Designing a nanobody against holo-[acyl-carrier-protein] synthase

The target is holo-[acyl-carrier-protein] synthase from Negativicutes: MIFGTGIDIVETNRIKKAIQHRQFVARVFTPREQEYCESRHVQRVQSYAARFAGKEAVAKAFGTGFSGGTFQDIEILPDVKGCPKVRLCGSFAAMAVETGVTQIYLSLTHTREYAAAQVILWRGDNNESGNSGANA

The starting nanobody, numbered sequentially like the target, is: QLQLVESGGGLVQPGGSLRLSCEASGFTISDSIIGWYRQAPGKQRELVAYITPSGRTRYADSVKGRFTISRDNAKNTVYLQMNSLRPEDTAIYYCAKYNYTDYNTILRYWGKGTPVTVSS

A model of the two together, with the target as the first chain:
């Protein structure tokens, strides 16, 4: 069942200004996210903005904001097909443990002026809530 | 091969104590969130306590102050010290490794369970 949903939209120009500050980049984005976004050349700002919106959407979907965790606890990178994927660690991983969230669905989009993200948190999967037959 | 093996369950009188052990193989236990869960007959499995890689612990309200989760990294083992046991604590106790290295999916890998019965 759906545990929570989150959506966020951000102006790319706001992110363009913010990422000029090294402290902001280091606080918000993981090293792997920075490596990916810096490799994007003309899409650099949009890649950062989309991840920022994605992290905000995850936090909203849990209903906690960032009071219990940091932006670094949420990592958003592309899979081999270029689709966004999300990994939780730290306090957000602990929130997933507490809430029973087993699946995260993430969608990202952008225009030249905005980036947006939608998140759905799913709770309860046959592979995770059953008996111990699903090891490793 | 990843494996979790619980032990230490048994029959105990109300007010008694038990210490459960969860020994891990195939991974380093301090790299994962490890949780203790319990399932009473006819009920859903519920989280009892967890410990994070950094050593932070959390407890369900029903066991707070009575149960303590701890970790011994040298033995690759997580413990659940259960004090002041009540009949309501009767359940099969499971250890679980929380897998968050995969993207989009948050899986738990379960041990076989160890039964605990609290009865006069």
């Amino acid at each position: 069942m759906i545990f929570g949903t989150g959506i966020d939209i951000v102006e790319t120009n706001r992110i363009k200004k913010a990422i000029q500050h090294r402290q902001f980049v280091a606080r918000v984005f993981t090293p792997r996210e920075q490596e990916y976004c810096e490799s994007r050349h003309v899409q650099r700002v949009q890649s950062y903005a989309a991840r920022f919106a994605g992290k905000e959407a995850v936090a909203k979907a849990f209903g906690t904001g960032f009071s219990g965790g940091t932006f670094q606890d949420i990592e958003i990178l592309p899979d081999v097909k270029g689709c966004p994927k999300v990994r939780l660690c730290g306090s957000f991983a602990a929130m997933a443990v507490e809430t029973g969230v087993t699946q995260i669905y993430l969608s990202l989009t952008h225009t030249r002026e905005y980036a947006a993200a939608q998140v759905i948190l799913w709770r309860g999967d046959n592979n995770e809530s059953g008996n111990s037959g699903a090891n490793a | 091969q990843l494996q979790l093996v619980e032990s230490g369950g048994g029959l105990v009188q109300p007010g008694g104590s038990l210490r459960l052990s969860c020994e891990a193989s195939g991974f380093t236990i301090s790299d994962s969130i490890i949780g203790w869960y319990r399932q009473a007959p006819g009920k859903q499995r519920e989280l009892v306590a967890y410990i994070t890689p950094s050593g932070r612990t959390r407890y369900a309200d029903s066991v707070k102050g009575r149960f303590t989760i701890s970790r011994d990294n040298a033995k690759n083992t997580v413990y659940l010290q259960m004090n002041s046991l009540r009949p309501e604590d009767t359940a099969i106790y499971y250890c679980a490794k929380y897998n968050y290295t995969d993207y989009n999916t948050i899986l738990r890998y379960w041990g076989k369970g160890t039964p605990v019965t609290v009865s006069s």

All structures here are predicted, and the binding outcomes are computed from them rather than measured.

In the starting design, our first reference, binder Tyr50 lies against target Ala94, Val97 and Glu98 and hydrogen-bonds to that glutamate, while binder Tyr100 touches target Cys89 and Ala93. Can a mutant with Y50K and Y100D out-bind the reference? No, it is predicted to fall far short, with no reliable placement on the target. Charges probably suit this largely nonpolar patch poorly.

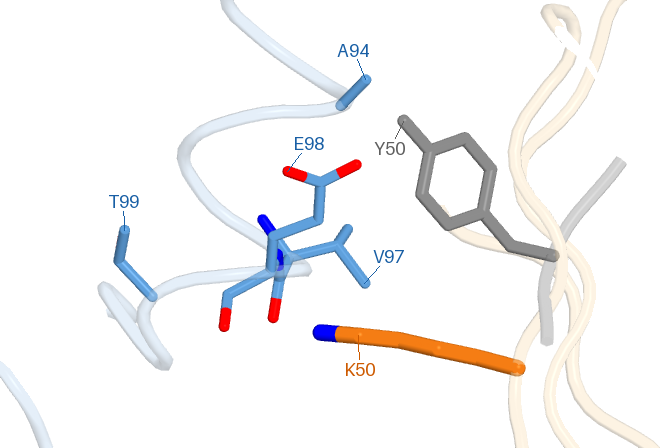
Y50K beside target Ala94, Val97 and Glu98, with the old side chain gray, the new one orange and target residues blue. The close-ups each come from a single predicted structure, whose polar contacts are dashed; the text counts only contacts that most of the models share.

In the binder's CDR3 loop, Ile106 rests on target Ala96, Thr102 and Ile104 and pairs backbones with that threonine; its neighbour Leu107 has no consistent partner. Is a mutant with I106N and L107E a stronger binder or a weaker one? A much weaker one in the prediction, which yields no trustworthy complex. Losing the isoleucine's hydrophobic packing is the likelier cause, though the changes are not separated.

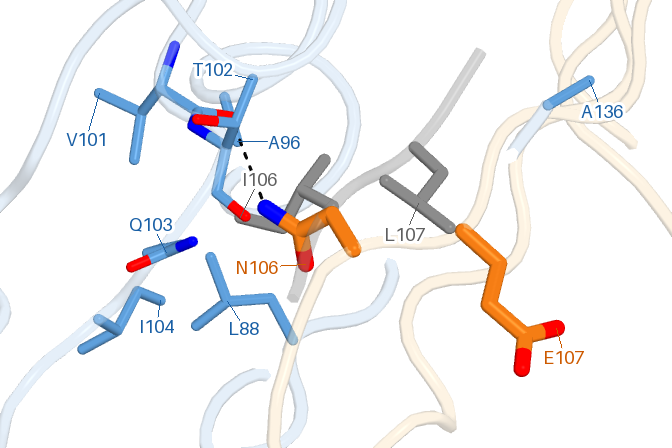
I106N and L107E with target Ala96, Thr102 and Ile104.

Binder Asn104 touches target Lys85, pairs backbones with target Val86 and Ile104, and bonds through its side chain to the valine's backbone. Binder Tyr109 grazes target Ala134. Do N104T and Y109N strengthen the hold? No, predicted binding gets weaker. Binder Thr104 loses the Val86 bonds, and Asn109 only skims the target's tail. Binder Tyr100 trades its packing for a bond to the backbone of target Leu88, and Ile106 leaves target Ala96, suggesting that the loop shifts.

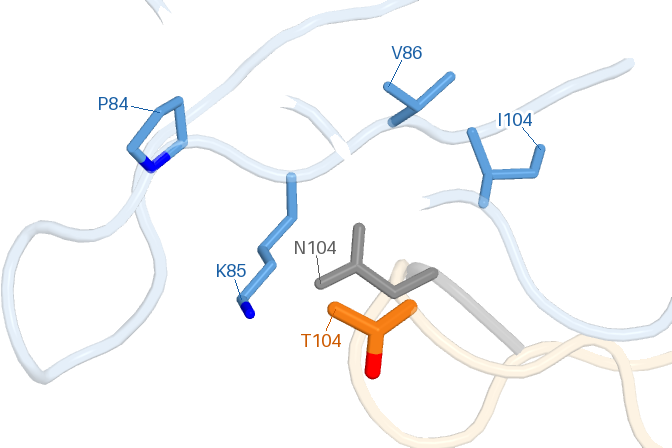
N104T with target Lys85, Val86 and Ile104.

Is N104V, replacing that same Val86-bonded asparagine on its own, an upgrade? No, it is a large predicted downgrade, without a dependable bound arrangement. Valine's side chain cannot hydrogen-bond, and like threonine it branches close to the backbone, which may crowd the target's strands.

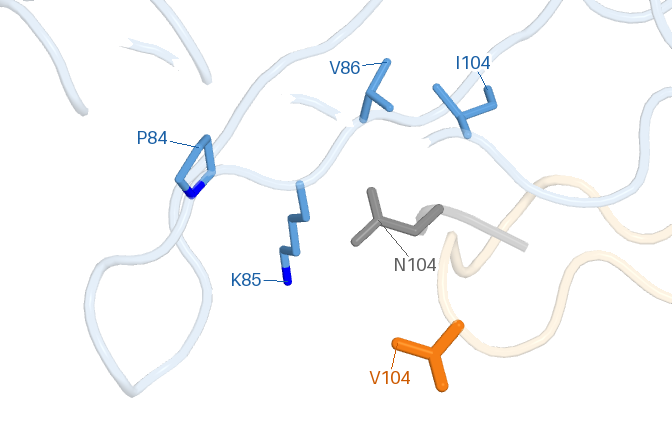
N104V laid onto the reference pose, with target Lys85, Val86 and Ile104.

Binder Ile33, in CDR1, covers target Ala93, Ala94 and Val97, while Arg56, in CDR2, just reaches target Ser91. What should we expect from I33L with R56H? Probably diminished binding. The leucine loses Ala93, and the histidine finds no lasting contact. Isoleucine's shape may fit this target helix better, although either change could be responsible.

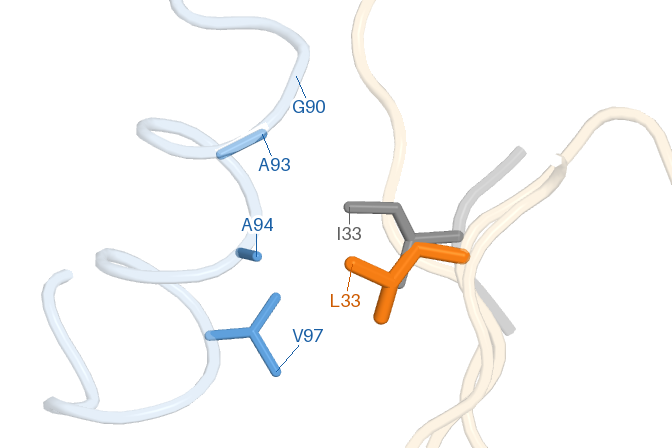
I33L with target Ala93, Ala94 and Val97.

Binder Arg58, in CDR2, forms a salt bridge with target Glu98, and Arg108, in CDR3, brushes target Thr102 and Glu128. Can the mutant with R58Y and R108Y beat the reference? No, it falls well short in the model and has no convincing docked position. Tyrosine cannot replace the charge pairing with Glu98, which plausibly contributes.

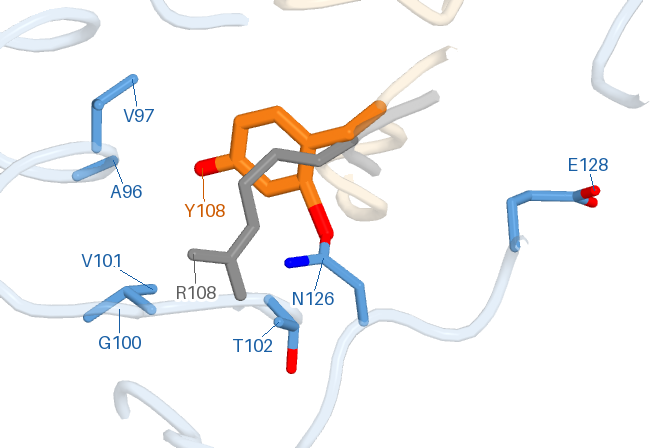
R108Y with target Thr102, Asn126 and Glu128.

Binder Tyr109, at the end of CDR3, has only a glancing contact with target Ala134. Does removing its hydroxyl with Y109F make a stronger binder or a weaker one? A weaker one, by prediction. The new ring lies against target Asn131 and Ser132, while binder Tyr100 gains a backbone hydrogen bond to target Arg87 and leaves Cys89. These contacts do not readily explain the decline.

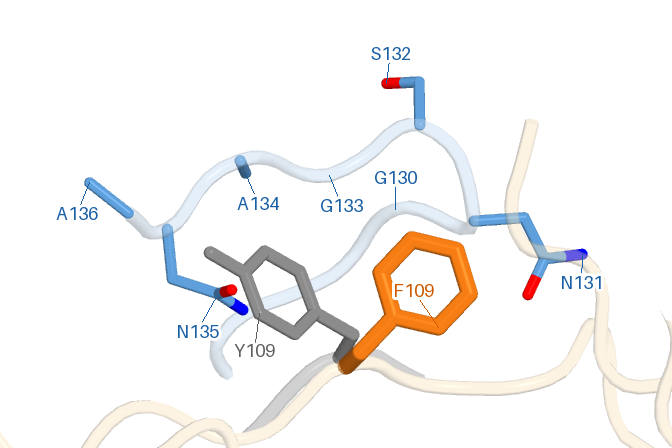
Y109F with target Asn131, Ser132 and Ala134.

Binder Tyr98, early in CDR3, leans on target Val97. Does Y98H tighten the grip? Yes, it strengthens predicted binding, and this mutant becomes the reference. Histidine keeps the Val97 contact, while binder Tyr50 loses its own. A smaller ring may be easier to accommodate, but the contacts offer no clear reason.

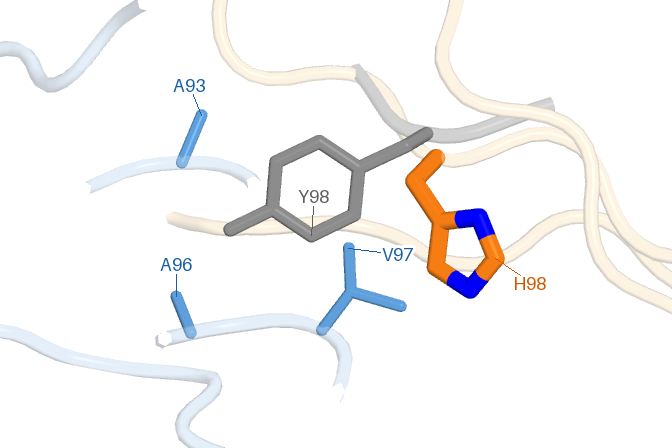
Y98H with target Ala93, Ala96 and Val97.

Binder Tyr100 now touches target Ala93. Binder Tyr103 hydrogen-bonds to target Arg32 and Glu75 and lies across Leu77, Lys85, Val86 and Arg87. Is Y100F with Y103Q an upgrade? Yes, a large predicted upgrade, and both changes join Y98H in the reference. The phenylalanine nestles against target Leu88, Ala93 and Val97, its backbone bonding to Arg87, while the glutamine makes only faint contacts. Binder Asp102 also gains target Arg87, and Tyr50 regains target Val97. Shedding the hydroxyl may let the ring settle among nonpolar residues, though either change could drive the gain.

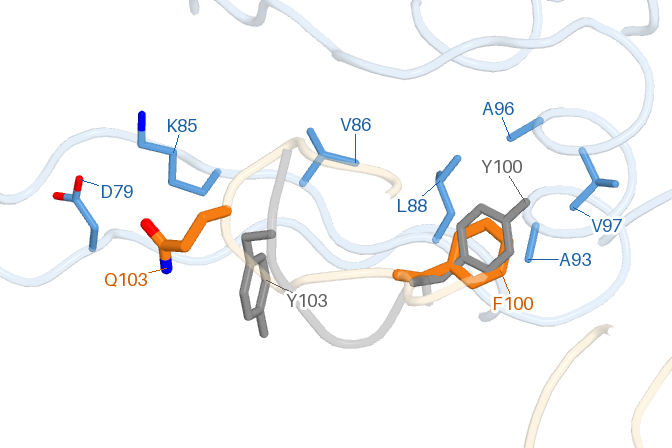
Y100F and Y103Q with target Lys85, Leu88, Ala93 and Val97.

With binder Phe100 seated on target Leu88, Ala93 and Val97, and binder Leu107 skimming target Asn126 and Glu128, what is the expected outcome of F100Y plus L107F? Probably greatly diminished binding. The tyrosine leaves the nonpolar patch to touch target Arg87 and bond to the Val86 backbone. Binder Phe107 has no stable partner, and Asp102 loses target Arg87. This fits the idea that a hydroxyl diverts the ring, although L107F may contribute.

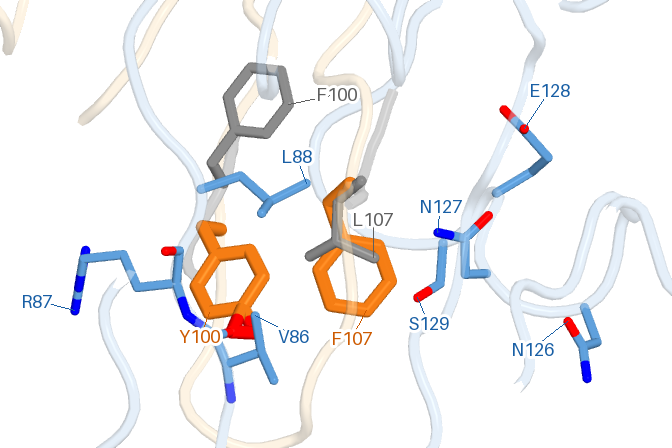
F100Y and L107F with target Val86, Arg87, Leu88 and Glu128.

Binder Thr101, in CDR3, lightly touches target Val86 and Arg87. Can the T101W mutant bind better than the reference? No, it is computed to fall far behind. Tryptophan reaches target Ala136, but binder Phe100 and Asp102 lose contacts with target Arg87, and binder Asn104 loses its backbone pairing with target Val86. The bulky ring seems to dislodge the loop from this strand.

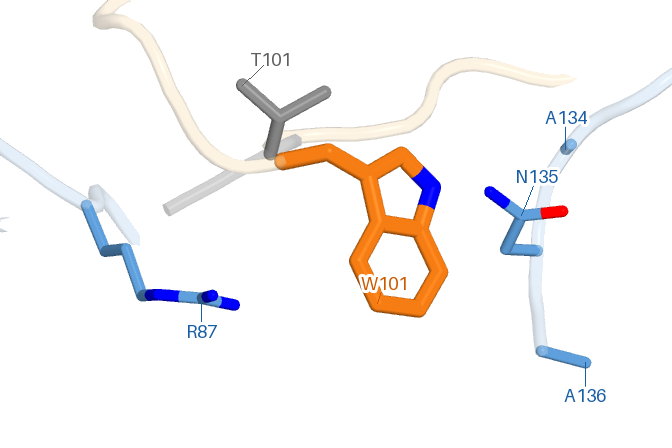
T101W with target Arg87 and Ala136.

Binder Tyr50 spans target Ala94, Val97 and Glu98, hydrogen-bonding to the last, while binder Leu107 grazes the target's tail. Which describes Y50I with L107E, stronger or weaker? Weaker, the model predicts. Isoleucine retains only Ala94, so it is probably too short to cover the helix, and the new glutamate finds no regular partner. Fresh contacts from binder framework residues Gln39 and Arg45 to target Asn127 and Asn126 do not compensate.

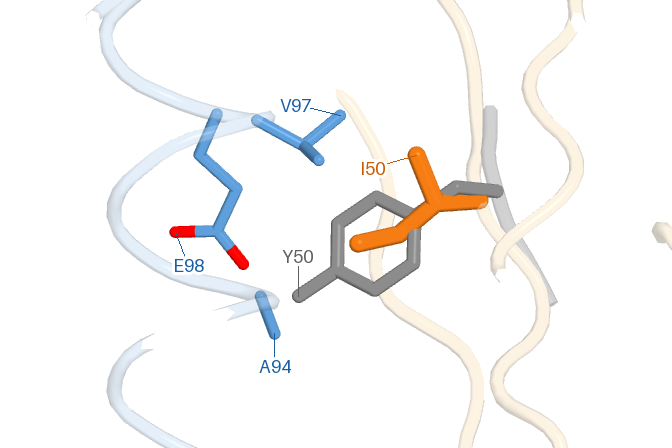
Y50I with target Ala94, Val97 and Glu98.

Binder Asn104 now bonds to the backbones of target Val86 and Ile104 and touches Lys85, while binder Tyr109 rests on target Asn135. Do N104S and Y109D strengthen the hold? Yes, predicted binding improves, and both enter the reference. Serine keeps those bonds and adds one from its backbone to target Gln103. Aspartate bonds to target Ser129, which also pairs backbones with binder Arg108. A compact polar residue may fit the strands better, but the new tail contacts could matter too.

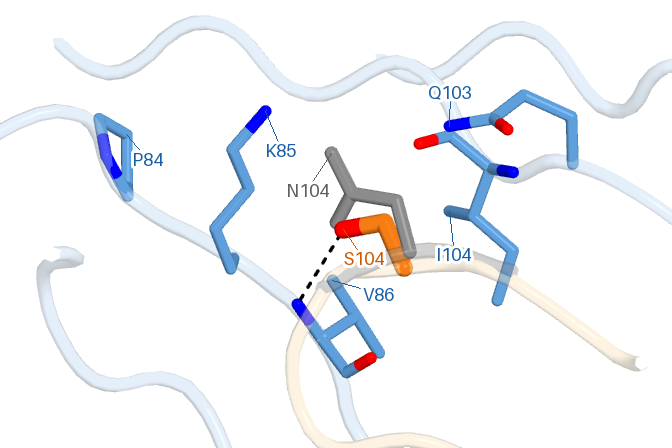
N104S with target Val86, Gln103 and Ile104.

Binder Asp102, in CDR3, lies against target Arg87 and forms a salt bridge with it. Is D102G an upgrade? No, it is a predicted downgrade. Glycine hardly reaches target Val86 and Arg87, and contacts with target Asn127 and Ser129 also disappear. Losing the charge pair, perhaps with added loop flexibility, is the likely cost.

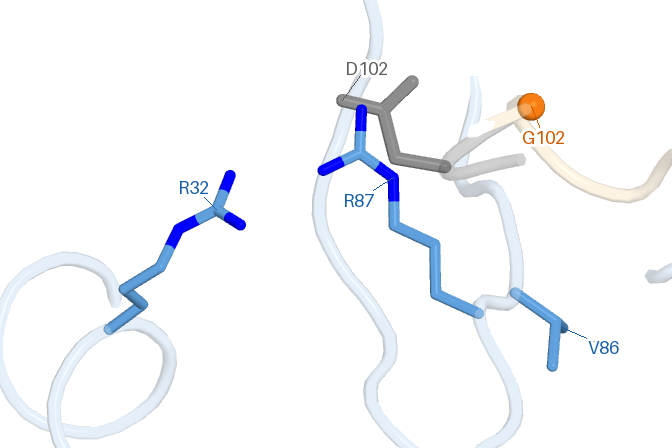
D102G with target Arg32, Val86 and Arg87.

Binder Tyr50 still covers target Ala94, Val97 and Glu98. What should we expect from Y50K alone? Probably much poorer binding, as no credible complex emerges. Lysine could in principle pair with the glutamate, but the helix appears to need the broad aromatic face, in keeping with the isoleucine mutant.

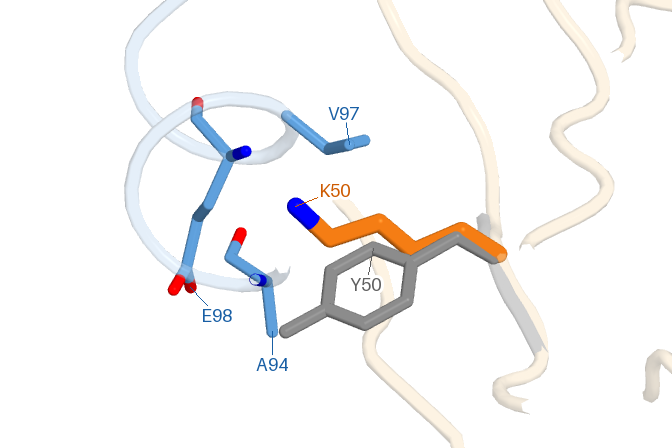
Y50K laid onto the reference pose, with target Ala94, Val97 and Glu98.

Binder Ser104 bonds to target Val86, Gln103 and Ile104, and binder Ile106 sits among target Ala96, Val101, Thr102 and Ile104. Can a mutant with S104T and I106S out-bind the reference? No, it is predicted to fall far short, and its position on the target is uncertain. Branching at 104 and lost hydrophobic bulk at 106 may both hurt.

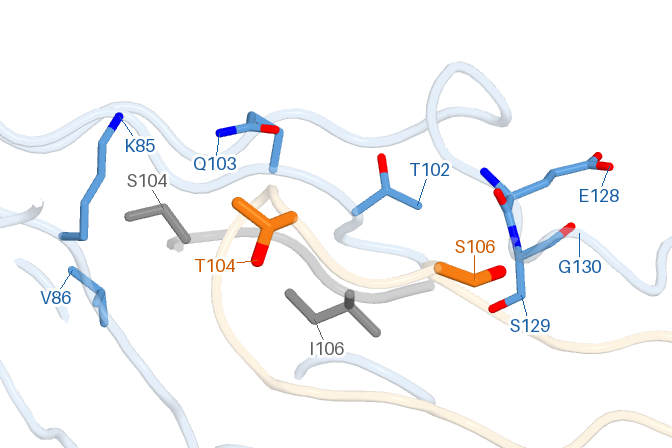
S104T and I106S laid onto the reference pose, with target Val86, Thr102 and Gln103.

Binder Thr101 grazes target Val86 and Arg87, while binder Ile106 reaches from the target's Thr102 strand to its helix at Ala96. Do T101Q and I106L give a stronger binder or a weaker one? A far weaker one, as modelled. Glutamine remains peripheral, leucine keeps the strand but loses Ala96, and binder Asp102 no longer lies against target Arg87. Shape at 106 may matter, but these modest shifts do not fully explain so large a drop.

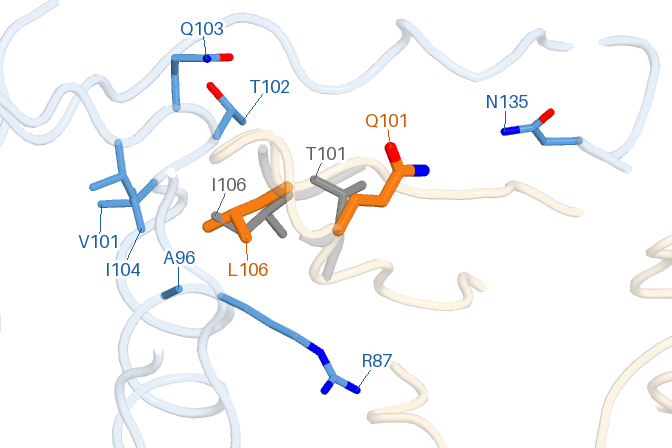
T101Q and I106L with target Arg87, Ala96, Thr102 and Ile104.

The best design carries Y98H, Y100F, Y103Q, N104S and Y109D. It has a confidently modelled interface and is predicted to bind far better than the start.

Its sequence is: QLQLVESGGGLVQPGGSLRLSCEASGFTISDSIIGWYRQAPGKQRELVAYITPSGRTRYADSVKGRFTISRDNAKNTVYLQMNSLRPEDTAIYYCAKHNFTDQSTILRDWGKGTPVTVSS

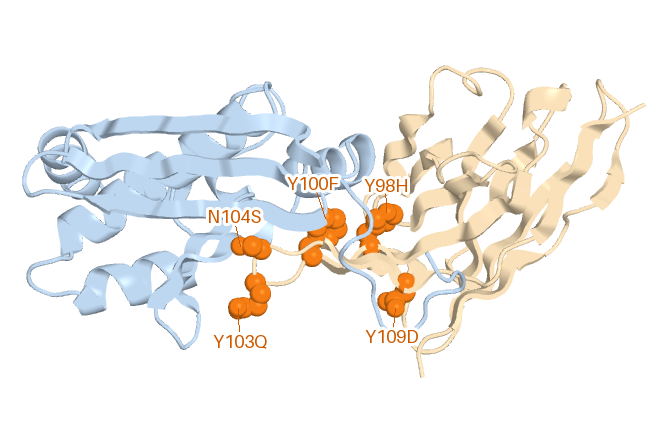
The final complex, with the target pale blue, the binder pale orange and side chains that differ from the start as orange spheres.

The predictions favor a binder that covers the target helix from Ala93 to Glu98 with well-fitted, mostly nonpolar side chains. Binder Ile33, Leu47, Tyr50, His98 and Phe100 supply that cover, and Arg58 adds a positive charge opposite the glutamate. Along the target's strands, they favor a small polar serine at binder position 104 and isoleucine at 106, both pairing backbones with the target, plus aspartate at 102 facing target Arg87. Binder residues 107 to 110 follow the target's tail. Binder Gln103 and Asp109 belong to the best design, though neither is tested alone.

The predictions argue against replacing the ring at binder position 50, removing the acid at 102, or placing tryptophan at 101 or valine at 104. Paired changes also cast doubt on a hydroxyl or charge at 100, threonine at 104, and replacing Ile33, Arg58 or Ile106. Extra contacts with the target's tail appear to be no substitute for a close fit on its helix and strands.